The target was a DUF4878 domain-containing protein from Flavobacteriaceae.

Target sequence: MKKILIPLLSLLFVACSGQTTSSPAEVAETVVVSFYTQDNGTLQKHTTKVSYESFMTVQALLTAEEKKASEFKVLDERIDADVAWIKFTSSYSDAPETFKLVKQNGQWKVTEKDEGEKGPF

Starting nanobody (VHH) sequence: QLQLQESGPGLVKPSETLSLTCTVSGGSGITGSEKWSWIRQPPGKGLEWIGHIRYSGIAYYNPSLKNRVTISVDTSKNQFSLKLSSVTAADTAVYYCARIFLSDFYTYSRGQGTLVTVSS

Backbone model:
Amino acid sequence: MKKILIPLLSLLFVACSGQTTSSPAEVAETVVVSFYTQDNGTLQKHTTKVSYESFMTVQALLTAEEKKASEFKVLDERIDADVAWIKFTSSYSDAPETFKLVKQNGQWKVTEKDEGEKGPF
Amino acid sequence: QLQLQESGPGLVKPSETLSLTCTVSGGSGITGSEKWSWIRQPPGKGLEWIGHIRYSGIAYYNPSLKNRVTISVDTSKNQFSLKLSSVTAADTAVYYCARIFLSDFYTYSRGQGTLVTVSS
């Protein structure tokens, strides 16, 4: 009884990736989109605890009747160690806005600004 | 330092129009990155968002009030205003104007508030 063994082609096309983290710019876009679509699970994952709680207090105020695509664009970014600043535009605002981000446990998160803090731009 | 101040009558008769103006002083005045907002707090209740206006003149309203509310902006005077028509006793509240925007969500500025009483 002759068994023909067909060589199985290896399916190792999936690179063994170490965890890749979203960039500060990608996180900023994710926060804008998840905030205005009320995807609060995603929003919570990409914000510090304090900033998430603050977003929740204003979400109903800011998202009423906003259903359009975000049109998110980065205008400028500065990254220094575990702190980043992203200047961006979106369809939700008539002028540019700026996020502060911090890296927590290897992940970038939008964080609260100190009182009067304007960032590098 | 940015400052906001509400002005207008503190007493309004039922069925009439409540009219308030917010004057913005200091800082950069009315700019395009902020949502220039009206909020209110009825006695013994939480804050209720009325609406906001952007620098461009585009306004957004609380659906529960949208049939009675108009918000306008005069960027040359650094003012924005609220008109709420056909008022009843349920519209009695402390009214605040505020600067609110996403990127500075925790530190929004608001006025001291003005009590508007709807009474005969």

All structures and binding effects below came from computation, not from measurement.

For the binder mutations Y55D and L102N, the predicted outcome was a loss of affinity against the starting design, which remained the parent. Binder L102, in CDR3, had sat among target V32, F35, Y36, F55 and F99, while binder Y55, in CDR2, only grazed target D94. The mutant could not be placed reliably on the target. A polar amide probably suited that largely aromatic pocket poorly, and the new aspartate may have been repelled by target D94.

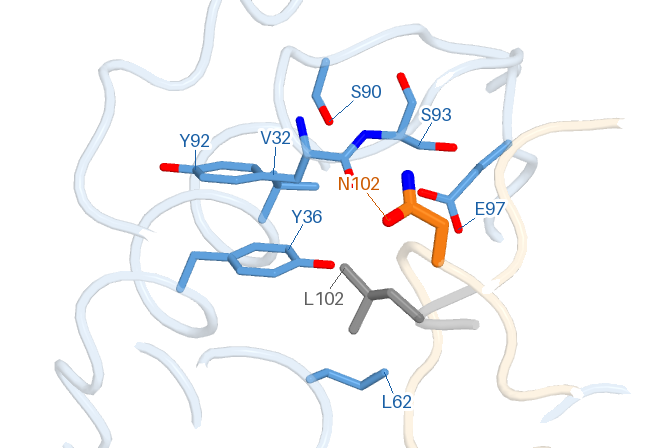
L102N laid onto the parent's pose, with the old side chain gray, the new one orange and target residues, including V32, Y36 and L62, blue. Dashes in these pictures mark polar contacts in a single prediction; a bond that most other predictions lack is treated as absent in the text.

The computed verdict on K35Y with L102M was that binding worsened. In the parent, K35 of CDR1 had rested against target L62 and hydrogen-bonded to the backbone of target Y92. A rigid tyrosine may have been unable to do both, but no trustworthy complex emerged to show this or to separate the two mutations.

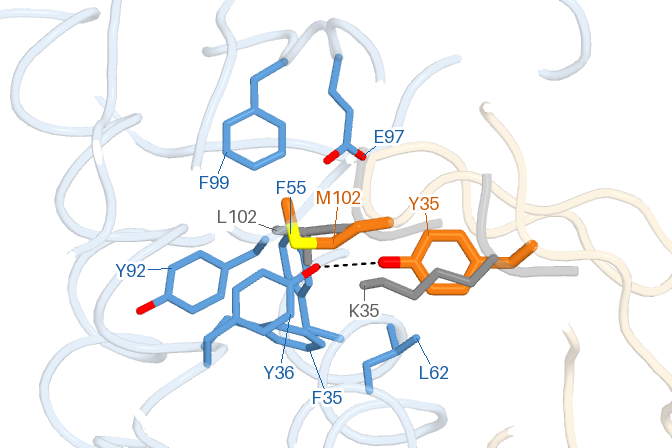
L102M and K35Y, with target F35, Y36, F55, L62, Y92 and F99.

The modelled change in binding for I100W with S103K was a decrease. In CDR3, binder I100 had lain against target helix residues V58, L61 and L62, and binder S103 had hydrogen-bonded to target E97 and K113. The mutant's binding mode was uncertain, so crowding of the helix by the much larger tryptophan was only a plausible explanation.

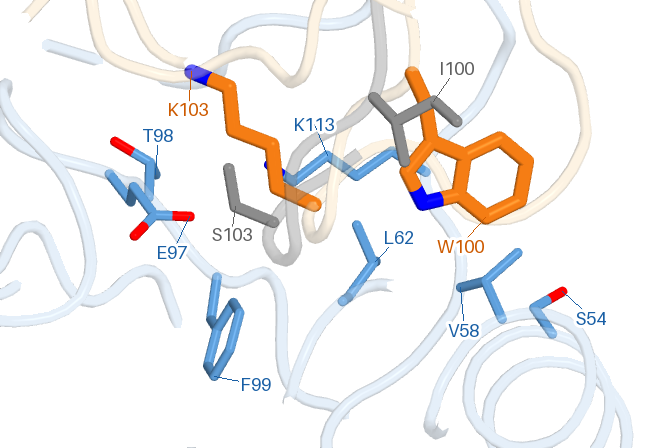
S103K and I100W, with target V58, L62, E97, F99 and K113.

The next mutant carried K35L and R54N, and its predicted affinity was lower than the parent's. Binder R54, in CDR2, had formed a salt bridge with target D94 and hydrogen bonds to the backbone of target S91 and Y92. No dependable pose was found. Asparagine lacks arginine's charge and reach, and a leucine side chain cannot donate a hydrogen bond, so both mutations may have loosened the hold on this target loop.

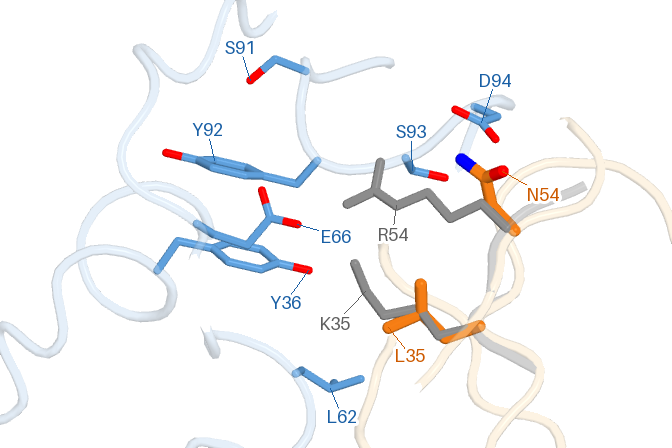
R54N and K35L laid onto the parent's pose, with target L62, S91, Y92 and D94.

Relative to the parent, S33G with K35A was expected to bind worse. Binder S33, in CDR1, had only brushed the target around S93 to E97. Alanine would have removed the reach of binder K35 to target L62 and Y92, and glycine may have made CDR1 floppier, though the modelled complex was too uncertain to confirm either idea.

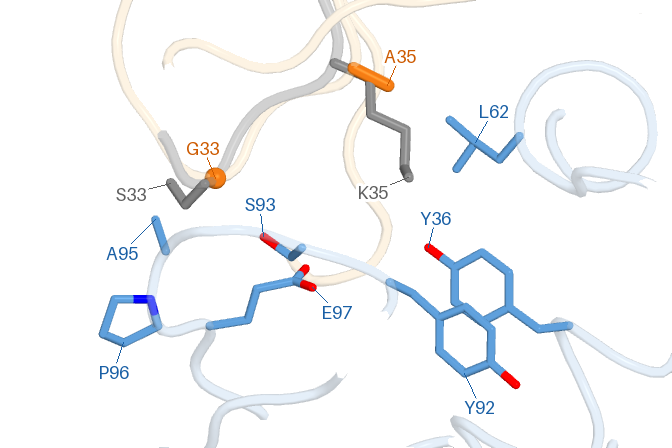
K35A and S33G, with target L62, Y92, S93, A95 and E97.

For I100L with L102K, the prediction was a loss of affinity. Again the mutant found no convincing position on the target. I100L kept a hydrophobic side chain for the target helix, so the likelier cost was putting a lysine charge into the pocket lined by target F35, Y36, F55 and F99.

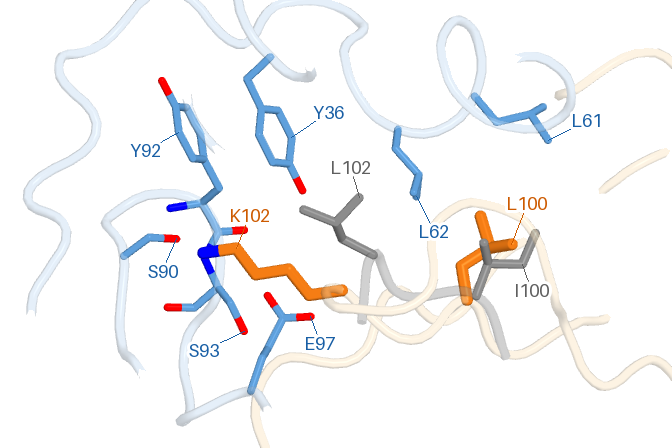
L102K and I100L laid onto the parent's pose, with target Y36, L61, L62 and Y92.

With Y55H and S103K, computed binding held about steady, and the parent was kept. Binder H55 skimmed target D94 much as the tyrosine had. Binder K103 gave up the serine's hydrogen bonds but lay along target strand residues E97, T98 and F99, and framework W49 gained contact with target L62. New packing may have offset the lost bonds. This tolerance of K103 also pointed toward I100W as the trouble in their earlier pairing.

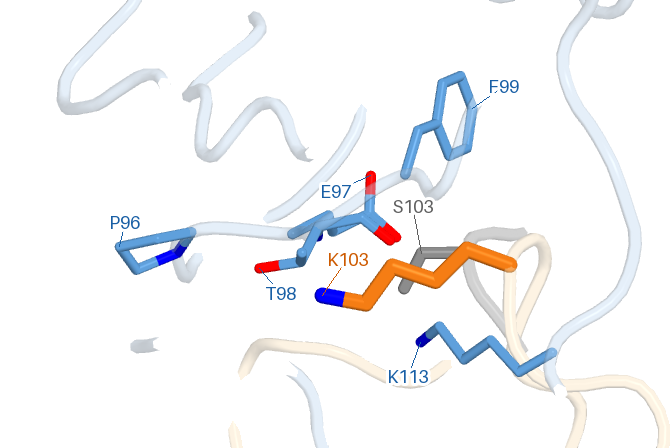
S103K, with target E97, T98, F99 and K113.

R54N together with S103R lowered the predicted affinity. There was no reliable structure from which to read new contacts. Since a long cationic residue had just been tolerated at binder position 103, suspicion fell on losing the salt bridge from binder R54 to target D94, although R54N was never tried alone.

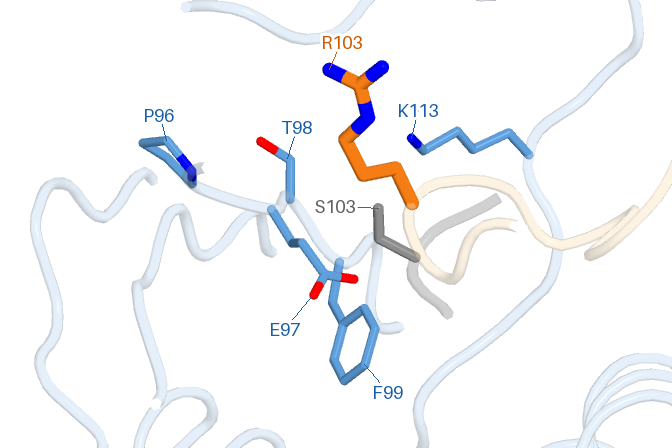
S103R, with target P96, E97, T98, F99 and K113.

L102M with S103Y was expected to bind better than the parent, and both mutations were carried forward. Binder M102 kept the leucine's contacts with target F35, Y36, F55 and F99, though not V32. Binder Y103 lost the serine's hydrogen bonds and set its ring against target E97 and F99. Elsewhere, binder H52 met target L62, and binder R54 lost its bond to the backbone of target Y92. The broader aromatic surface plausibly helped while methionine kept the pocket filled, but their shares were not separated.

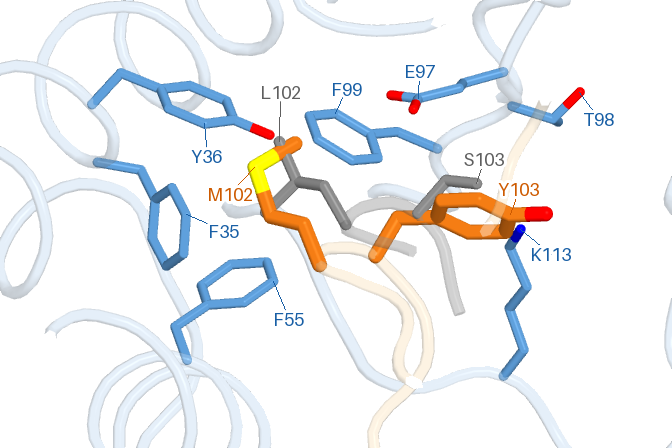
L102M and S103Y, with target F35, Y36, F55, E97 and F99.

For Y60I with Y106F, the predicted outcome was a gain of affinity, and this mutant became the parent. In CDR2, Y60 had leaned on target E65 and E66, whereas I60 hardly reached E66. In CDR3, Y106 had held no lasting contact, but F106 packed against target D114 and E115. Binder H52 left target L62, and binder Y103 traded target E97 for T98, V110 and a hydrogen bond to the K100 backbone. Part of the gain may therefore have come indirectly, from a better seated Y103.

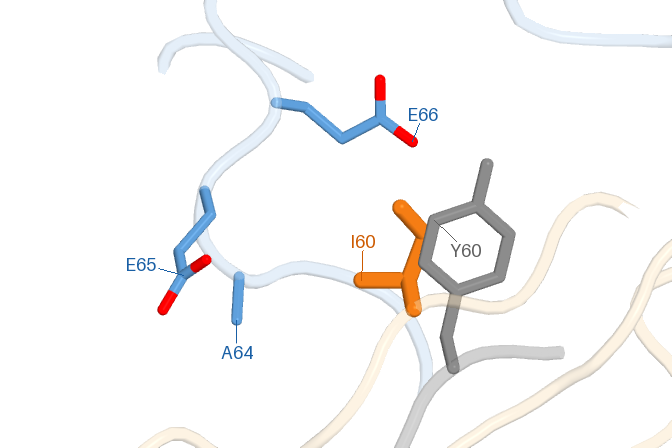
Y60I, with target A64, E65 and E66.

The computed verdict on the reversions M102L and Y103S was that binding worsened greatly. In this parent, Y103 had touched target F55, T98, F99, V110 and K113 and hydrogen-bonded to the backbone of target K100 and T111. Serine bonded to target E97 and T98 instead, and leucine regained target V32. The binder shifted, and its G32 lost backbone hydrogen bonds to target S93 and D94. Serine seemed too short to span the target strands as tyrosine had.

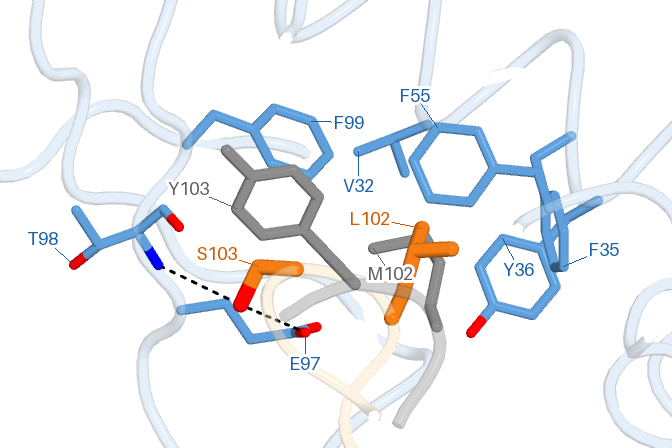
M102L and Y103S, with target V32, F35, Y36, F55, E97 and F99.

The modelled change in binding for S33R with F106V was a large decrease. Binder R33 made a new salt bridge with target D94, and binder V106 touched target K113 in place of D114 and E115. The pose moved, however, breaking the hydrogen bonds from binder G32 to target S93 and D94 and from binder K35 to target Y36. The arginine may have won its salt bridge at the expense of the close backbone fit of CDR1, though the smaller valine could also have contributed.

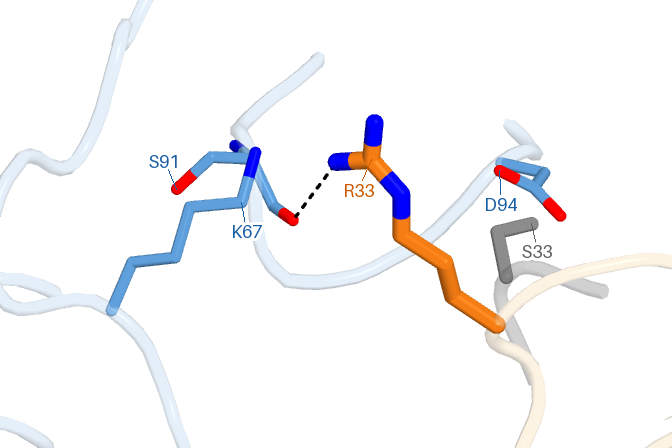
S33R, with the parent laid onto the mutant's pose, beside target K67, S91 and D94.

Next came F101R with F106K, which raised the predicted affinity greatly and gave a new parent. Binder R101, like the phenylalanine before it, only grazed target V58 and L62, and binder K106 made no persistent contact. Binder F105 took over the packing against target D114 and E115, and binder T107 reached target V58, while binder K35 lost target Y36 and binder W49 lost target L62 and T63. These contacts did not explain so large a gain. Added positive charge in CDR3 may have complemented the acidic target loop bearing E112, D114 and E115.

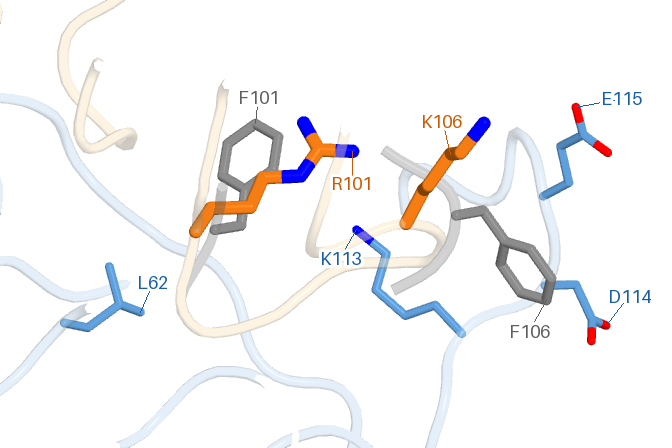
F106K and F101R, with target L62, K113, D114 and E115.

Relative to that parent, S56A with Y103T was expected to bind far worse. In CDR2, A56 kept the backbone hydrogen bond to target D94 but lost the one made by the serine hydroxyl. Binder T103 touched only target E97 and F99, without the tyrosine's bonds to target K100 and T111, and binder F105 slipped off target D114. Both mutations removed interactions, so either could have mattered.

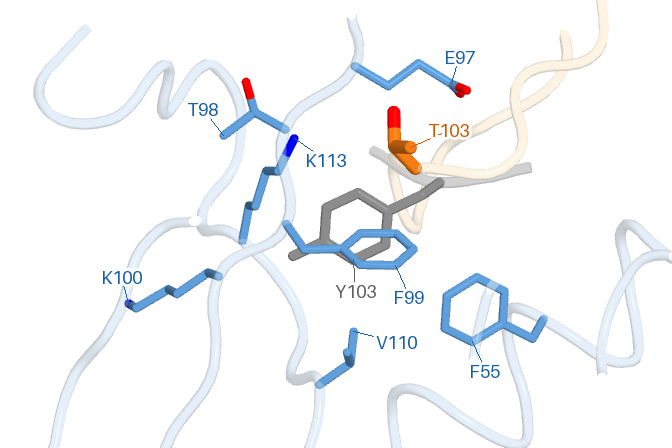
Y103T, with target F55, E97, F99, K100, V110 and K113.

For I60N with Y103S, the prediction was a large loss of affinity. Binder I60 had by now settled against target E65, which asparagine scarcely touched. Binder S103 recovered its original hydrogen bonds to target E97 and K113, but binder D104 lost its salt bridge with target K113, and binder F105 moved from target D114 and E115 to S51 and S54. This suggested that the tyrosine had also helped to position its CDR3 neighbours.

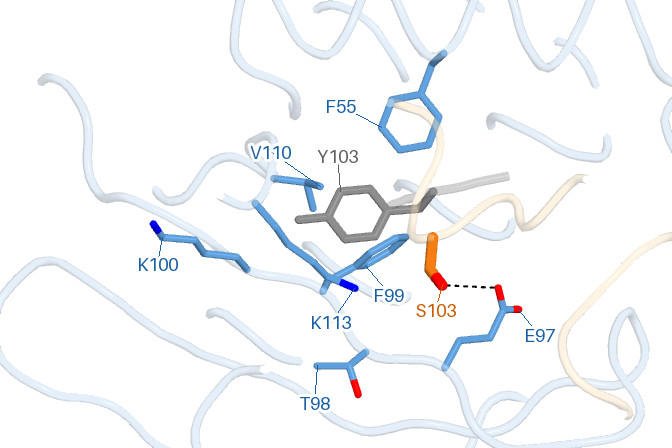
Y103S, with target F55, E97, T98, F99, K100 and K113.

With K35R and Y103S, computed binding worsened sharply. Binder R35 preserved the lysine's contacts and added a salt bridge with target E65, but binder S103 had no stable partner. The pose shifted, parting binder G32 from target A95 and breaking the salt bridge between binder D104 and target K113. Every mutant that removed Y103 had fared far worse, whatever accompanied it, which made the missing tyrosine the likeliest cause.

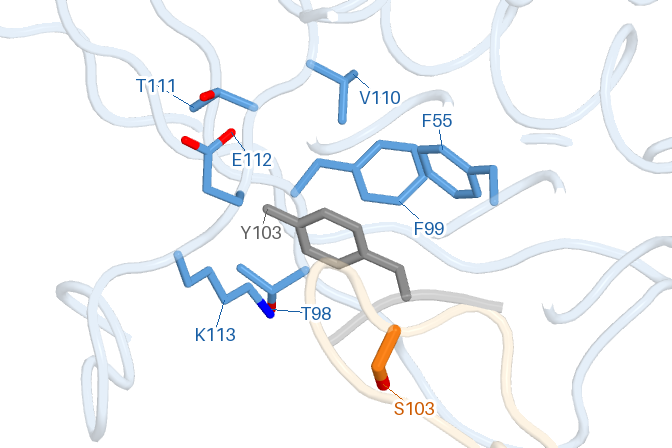
Y103S, with target F55, F99, V110, T111 and K113.

The best design was the parent produced by F101R and F106K. It differed from the start by Y60I, F101R, L102M, S103Y and Y106K, and was predicted to bind far better, with a confidently modelled interface.

Final sequence: QLQLQESGPGLVKPSETLSLTCTVSGGSGITGSEKWSWIRQPPGKGLEWIGHIRYSGIAIYNPSLKNRVTISVDTSKNQFSLKLSSVTAADTAVYYCARIRMYDFKTYSRGQGTLVTVSS

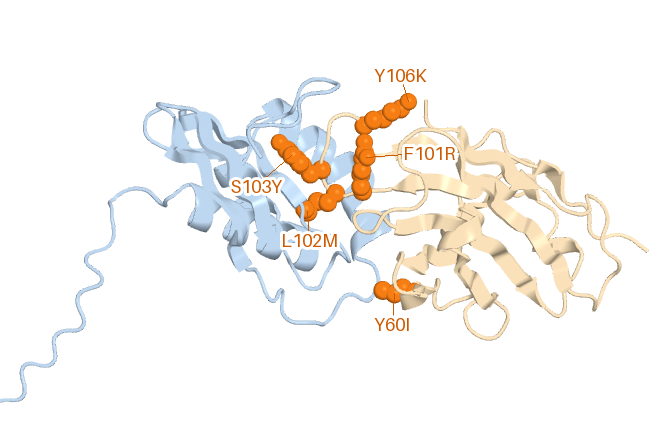
The whole final complex, with the target pale blue, the binder pale orange and the side chains that differ from the start as orange spheres.

Overall, the predictions favored a binder anchored by CDR3. They preferred tyrosine at position 103, long enough to pack across target F55, F99 and V110 and to hydrogen-bond to the backbone of target K100 and T111. Binder position 102 suited a hydrophobic side chain, methionine or leucine, in the aromatic pocket, and binder I100 covered the target helix at V58, L61 and L62. Around this core, the better designs kept binder G32, K35, R54 and S56 for polar contacts with the target loop from S91 to A95. Basic residues at binder positions 101 and 106 were favored as a pair, for reasons that remained uncertain.

The predictions disfavored mutants with serine or threonine in place of binder Y103, a polar or charged residue at 102, tryptophan at 100, arginine at 33, or a replacement for K35 or R54. Because mutations always came in pairs, each of these assignments was an inference. A new salt bridge did not rescue predicted binding in any mutant whose pose shifted and whose CDR1 lost backbone hydrogen bonds to the target.